A histidine sits on a helix of this target's binding site, its ring able both to pack against a neighbor and to hydrogen-bond. Around it lie greasy leucines and isoleucines, with charged residues at the edges. The target is a DUF2203 family protein from a Poribacteria bacterium, and the binder is a small helical protein. The structures are models, and every verdict on affinity is a prediction drawn from a modelled interface, not a measurement.

Target sequence: MEEKRYFTVEDANACLPKIKPDIFALQEIREDLEKLHGELKPFIESIPSNGGHKKTLSLMHAGDEFRKIVKRIESHGCHLKGLDPPLLDFPHIRDGKEVYLCWRFGEDEIRFWHEIDSGFSGRKPL

Starting binder: DPFLEYFKNKFPEARELKERAEEAGERGDKEGLRRVYREAMKRPFSDPEKIVIFILVVRELAKLQ

The histidine is target His37. In the starting model, binder Tyr37 and Phe54 both pack on it. Binder helix 1 lies along target Arg67 and Glu74, while helix 4 covers target Phe43, Ile44 and Leu59. This starting design was the first baseline.

## Trial 1: Pro2Asp

Pro2, at the start of binder helix 1, packed on target Arg67. The mutation Pro2Asp is expected to leave affinity about the same, so the baseline stayed as it was. Asp2 still lay against Arg67, but no salt bridge was modelled, which may be why the added charge brought no visible gain.

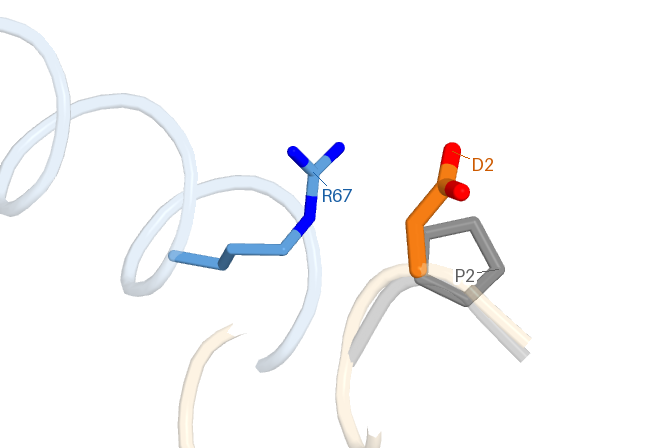
Pro2Asp beside target Arg67, with the old side chain in gray, the new one in orange and the target in blue. Only one of the repeated predictions is pictured each time, with dashes for its possible hydrogen bonds; only those that persist from model to model count as bonds in the text.

## Trial 2: Phe54Asp

Phe54, on binder helix 4, packed on target His37, Leu40, Ile44 and Leu59. Phe54Asp is expected to reduce affinity, and the baseline was kept. Asp54 hydrogen-bonded to His37 and packed on it, but its contacts with the three greasy residues were gone. A likely reason is that a small, charged side chain cannot replace a large ring in a nonpolar pocket.

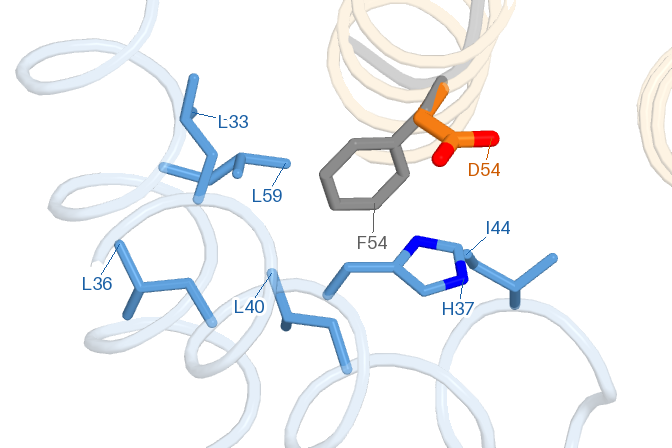
Phe54Asp among target Leu33, Leu36, His37, Leu40, Ile44 and Leu59.

## Trial 3: Phe7Tyr

Phe7, on binder helix 1, packed on target Phe66 and Arg67. The mutation Phe7Tyr adds only a hydroxyl, yet it is expected to reduce affinity, and the baseline did not change. Tyr7 made just a marginal contact with target Lys81, and binder Pro2, Phe3 and Tyr6 lost packing nearby. The added polar group may have fitted poorly against Phe66, though the wider shift leaves the cause unclear.

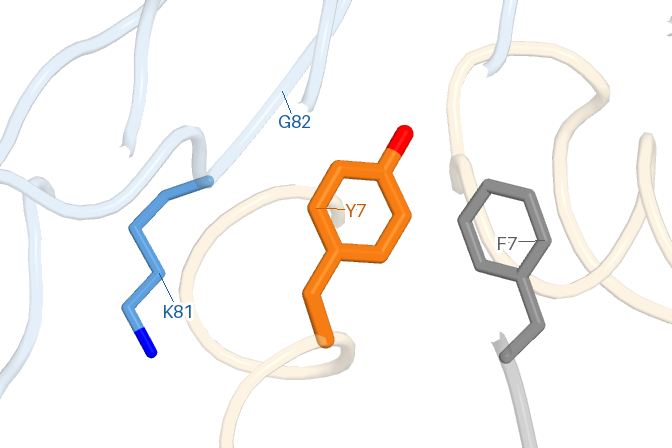
Phe7Tyr near target Lys81 and Gly82, with the old binder laid onto the new pose.

## Trial 4: Arg34Leu and Tyr37Trp

Two mutations were made on binder helix 3. The side chain of Arg34 hydrogen-bonded to the backbone of target Ile44 and packed on Ile44 and Glu45. Tyr37 packed on target His37 and Ile44 and hydrogen-bonded to His37. Together the changes are expected to reduce affinity, so the baseline stood. Leu34 kept the packing but could not keep the side-chain hydrogen bond. Trp37 packed more widely, reaching target Lys41 and Glu45, but its hydrogen bond went to Glu45 instead of His37. Losing both original hydrogen bonds may explain the result; the pair cannot be separated.

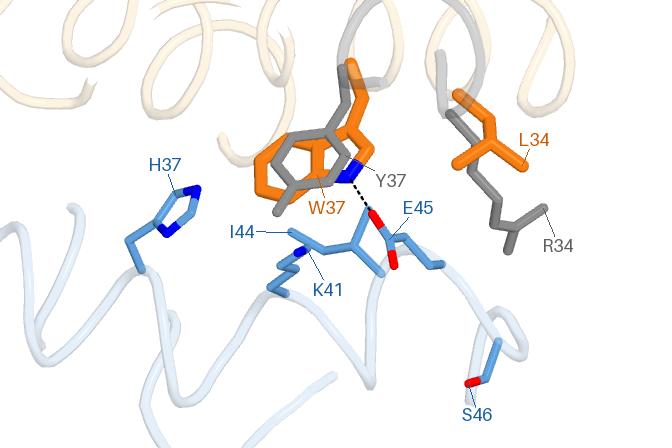
Arg34Leu and Tyr37Trp near target His37, Lys41, Ile44, Glu45 and Ser46.

## Trial 5: Phe45Arg and Pro48Ala

Phe45, in the loop before binder helix 4, packed on target Glu34. Pro48, at the start of that helix, packed on target Leu83. Changing both is expected to reduce affinity greatly, and the baseline was retained. The model gave no trustworthy placement for either new side chain, so the contacts cannot explain the drop or divide the blame.

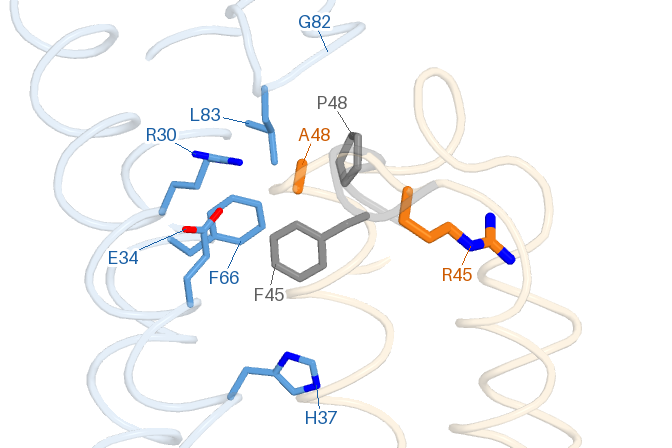
Phe45Arg and Pro48Ala laid onto the earlier pose, with target Arg30, Glu34, His37, Phe66, Gly82 and Leu83.

## Trial 6: Arg59Met

Arg59, on binder helix 4, packed on target Met60. Arg59Met is expected to enhance affinity, and it became the new baseline. Met59 held the same contact, while binder Arg34 lost its packing on target Glu45. An uncharged, flexible side chain probably suits Met60 better than a charged one.

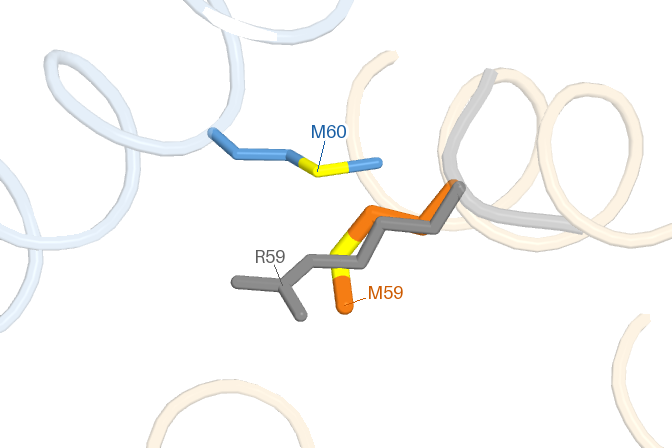
Arg59Met against target Met60.

## Trial 7: Tyr6Phe

Tyr6, on binder helix 1, packed on target Arg67 and Lys71 and hydrogen-bonded to Glu74. With Tyr6Phe, affinity is expected to be about unchanged, and the baseline carried on. Phe6 kept the packing and added target Val70, but lost the hydrogen bond. Those two effects may have roughly cancelled.

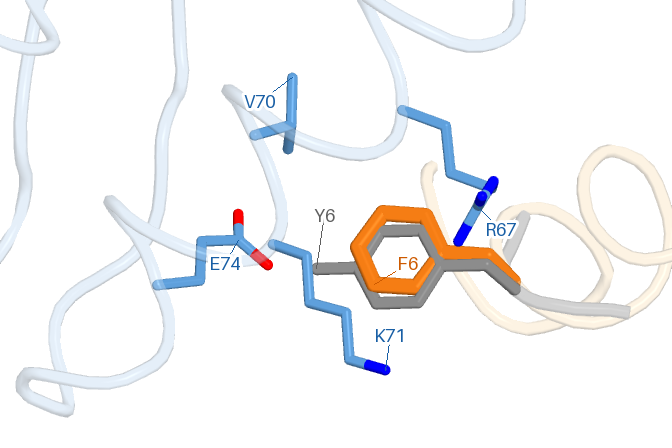
Tyr6Phe near target Arg67, Val70, Lys71 and Glu74.

## Trial 8: Phe54Arg

Phe54 still packed on target His37, Leu40, Ile44 and Leu59. Replacing it through Phe54Arg is expected to reduce affinity, so the baseline remained. Arg54 formed a salt bridge with target Glu34 and a hydrogen bond with His37, yet no longer packed on Leu40, Ile44 or Leu59. The new polar contacts probably did not repay the lost greasy ones.

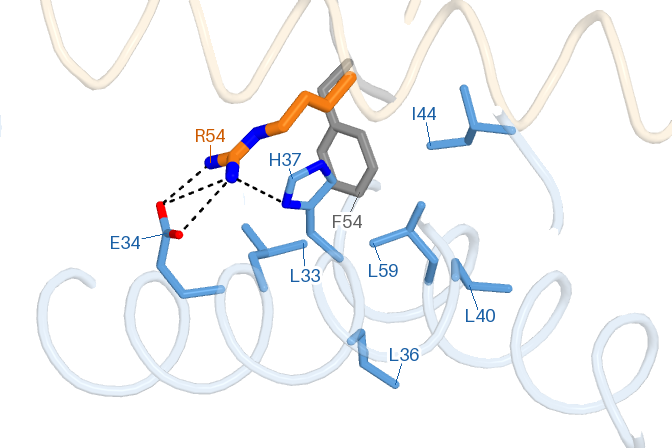
Phe54Arg near target Leu33, Glu34, Leu36, His37, Leu40, Ile44 and Leu59.

## Trial 9: Phe54Asn

The same phenylalanine, with the same four target contacts, was next changed by Phe54Asn. This is expected to reduce affinity greatly, and the baseline was not replaced. No reliable position for Asn54 emerged, so its contacts are unknown. Its small size and polarity are a plausible cause, since neither suits the greasy surroundings.

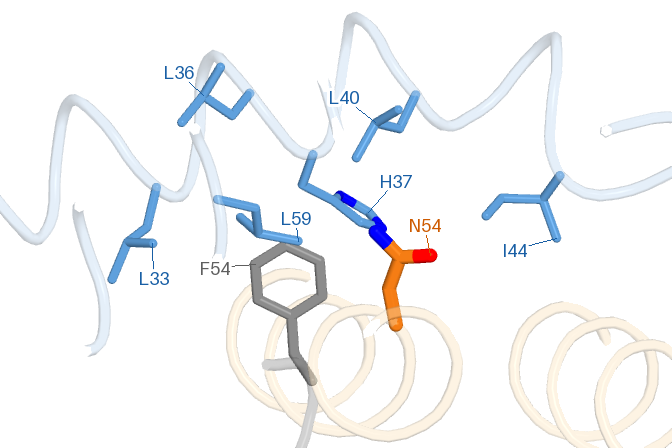
Phe54Asn near target Leu33, Leu36, His37, Leu40, Ile44 and Leu59.

## Trial 10: Lys18Leu and Pro48Ile

Lys18, on binder helix 2, had no steady contact with the target. Pro48 packed on target Leu80, Lys81, Gly82 and Leu83. The two mutations together are expected to enhance affinity, and both entered the new baseline. Leu18 still made no steady contact. Ile48 packed on target Phe66, Leu80 and Leu83, and binder Lys10 gained a backbone hydrogen bond to target Leu80. The greasy fit of Ile48 is a likely contributor, but a share from Leu18 cannot be excluded.

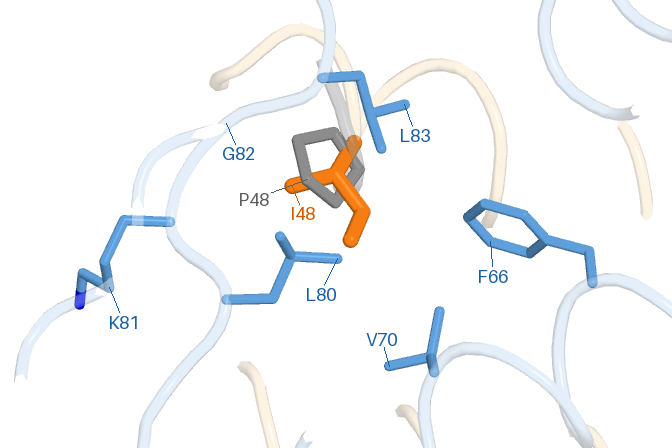
Pro48Ile near target Phe66, Val70, Leu80, Lys81, Gly82 and Leu83.

## Trial 11: Ile48Trp

Ile48 now packed on target Phe66, Leu80 and Leu83. Ile48Trp is expected to reduce affinity greatly, and the baseline held. Trp48 kept Phe66 and Leu83 and reached target Arg30, but lost Leu80. Binder Pro2, Phe7 and Lys10 each lost packing as well. The larger side chain was probably too bulky for this spot.

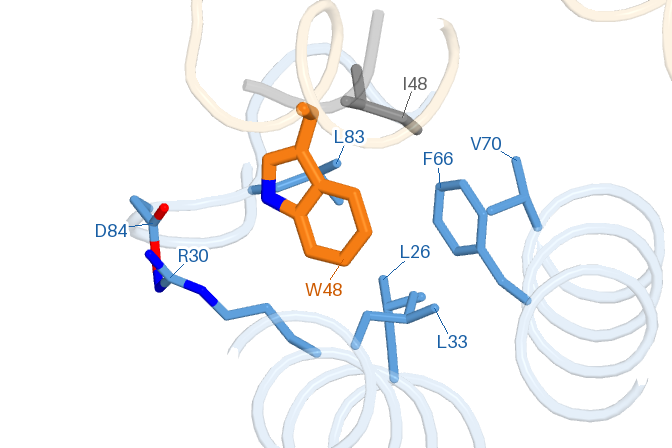
Ile48Trp near target Leu26, Arg30, Leu33, Phe66, Val70, Leu83 and Asp84.

## Trial 12: Pro2Ser and Ile48Pro

Pro2 packed on target Arg67, and Ile48 on target Phe66, Leu80 and Leu83. Making both mutations is expected to reduce affinity, so the baseline was left alone. Ser2 scarcely met Arg67, and Pro48 kept only Leu83. Binder Arg38 also lost its salt bridge with target Glu45. Reduced greasy contact at position 48 may have contributed, but Pro2Ser changed at the same time.

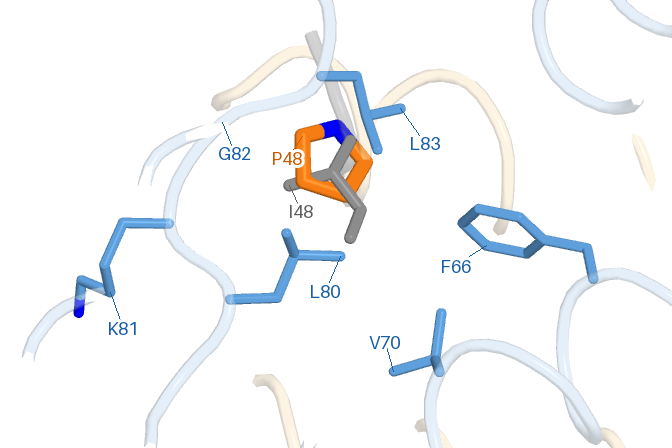
Ile48Pro near target Phe66, Val70, Leu80, Lys81, Gly82 and Leu83.

## Trial 13: Tyr37Ser

Tyr37 packed on target His37 and Ile44 and hydrogen-bonded to His37. Tyr37Ser is expected to reduce affinity greatly, and the baseline persisted. Ser37 made only a faint contact with Ile44 and none with His37. It has a hydroxyl but no ring, and is probably too small to fill the space.

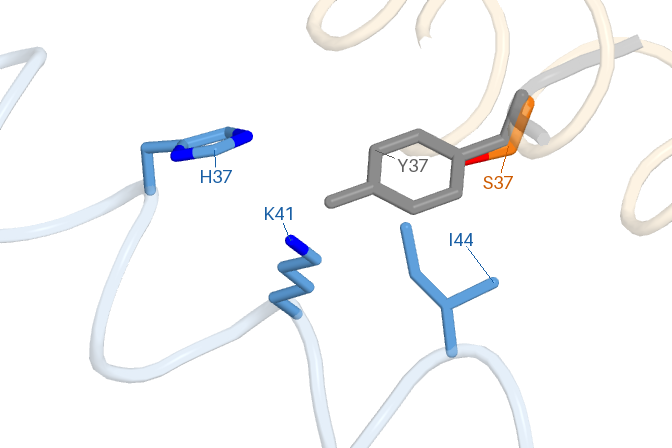
Tyr37Ser near target His37, Lys41 and Ile44.

## Trial 14: Tyr6Glu

Tyr6 packed on target Arg67, Val70 and Lys71 and hydrogen-bonded to Glu74. The mutation Tyr6Glu is expected to enhance affinity, and it was carried into the new baseline. Glu6 itself sat near the like charge of Glu74, which should not help. Elsewhere, binder Asp1 gained a salt bridge with Arg67 and Phe3 gained packing on Val70, while Pro2 and Phe7 lost contacts. The contacts do not clearly explain the gain.

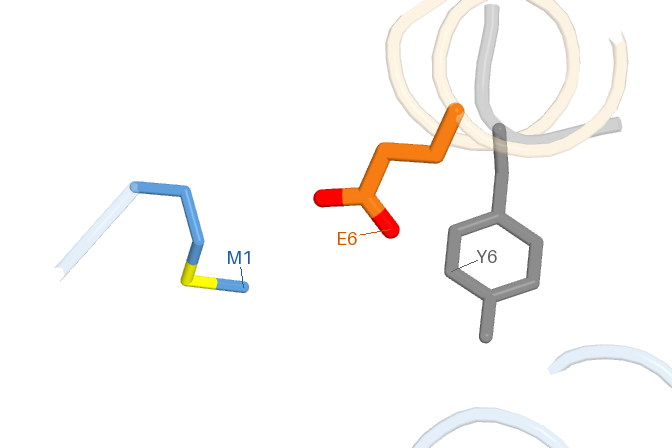
Tyr6Glu near target Met1, with the old binder laid onto the new pose.

## Trial 15: Phe54Asn

Phe54 retained its contacts with target His37, Leu40, Ile44 and Leu59 in this newer baseline. Phe54Asn is again expected to reduce affinity greatly, and the baseline was unchanged. This time Asn54 was placed, packing on His37 alone. Binder Ile51, Val58 and Met59 also lost contacts. Loss of greasy cover is the likely reason.

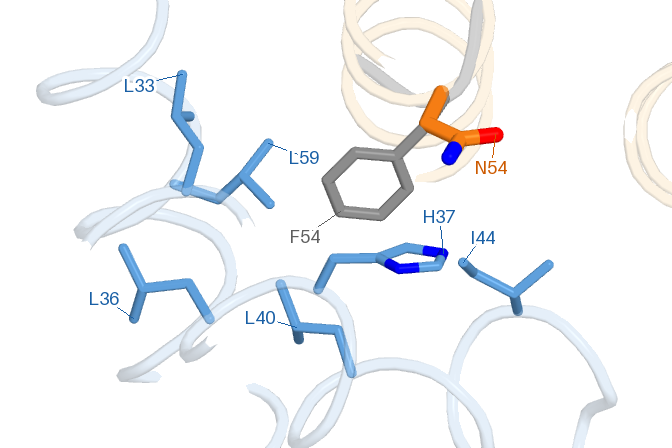
Phe54Asn in the newer baseline, near target Leu33, Leu36, His37, Leu40, Ile44 and Leu59.

## Trial 16: Lys10Arg

Lys10, on binder helix 1, packed on target Glu74 and His79, formed a salt bridge with Glu74, and hydrogen-bonded through its backbone to Lys81. Lys10Arg is expected to make little difference to affinity, and the baseline stayed in place. Arg10 lost the salt bridge but hydrogen-bonded to His79, keeping its packing there and the backbone bond. One polar contact may have made up for the other.

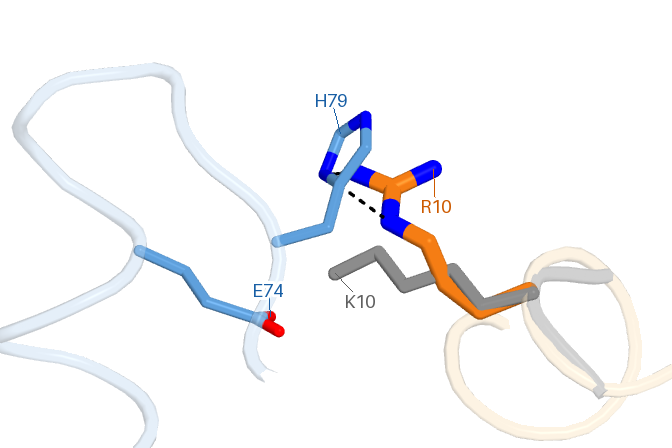
Lys10Arg near target Glu74 and His79.

## Trial 17: Phe3Ile

Phe3, on binder helix 1, packed on target Arg67 and Val70. Phe3Ile is expected to reduce affinity greatly, so the baseline was kept. Ile3 touched only Arg67, and binder Asp1 and Lys10 lost contacts nearby. The smaller, ringless side chain probably covered too little of the surface.

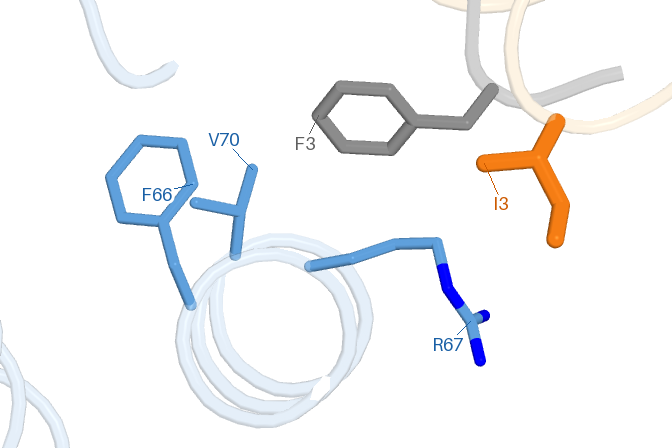
Phe3Ile near target Phe66, Arg67 and Val70.

## The final design and what this target wants

The best design was the baseline from trial 14, carrying Arg59Met, Lys18Leu, Pro48Ile and Tyr6Glu. It is expected to bind far more strongly than the starting design.

Final binder: DPFLEEFKNKFPEARELLERAEEAGERGDKEGLRRVYREAMKRPFSDIEKIVIFILVVMELAKLQ

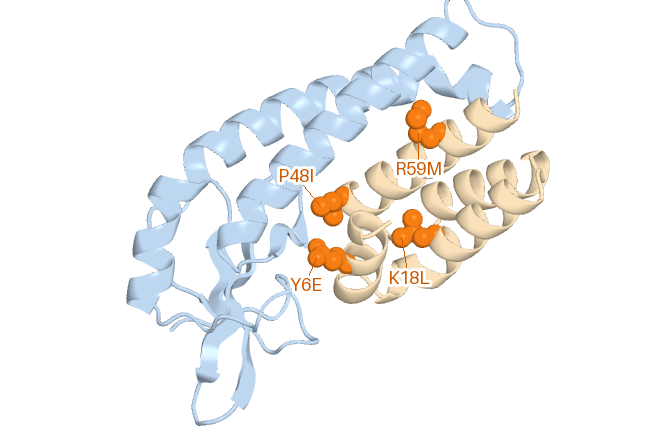
The whole final complex, with the target in pale blue, the binder in pale orange and the changed side chains as orange spheres.

The predictions favor a large aromatic at binder position 54, set against target His37, Leu40, Ile44 and Leu59. Aspartate, arginine and asparagine all fared worse there, even when they bonded to His37. Other greasy side chains were not tried.

Position 37 favors tyrosine, which pairs ring packing with a hydrogen bond to His37. Serine was much worse; tryptophan was tested only alongside a change at Arg34, so its own effect is uncertain.

At position 48, facing Phe66, Leu80 and Leu83, a mid-sized greasy side chain such as isoleucine looks best. Tryptophan was far worse, while the evidence against proline and alanine comes from paired changes. Uncharged methionine at position 59 suits target Met60.

On helix 1, phenylalanine is favored at positions 3 and 7. Position 6 is more tolerant: phenylalanine matched tyrosine, and glutamate did better for reasons that remain unclear. Position 10 accepts either lysine or arginine near Glu74 and His79.

Above all, the predictions advise against trading greasy contact in the center for a few polar bonds, and against oversized side chains where helix 4 begins.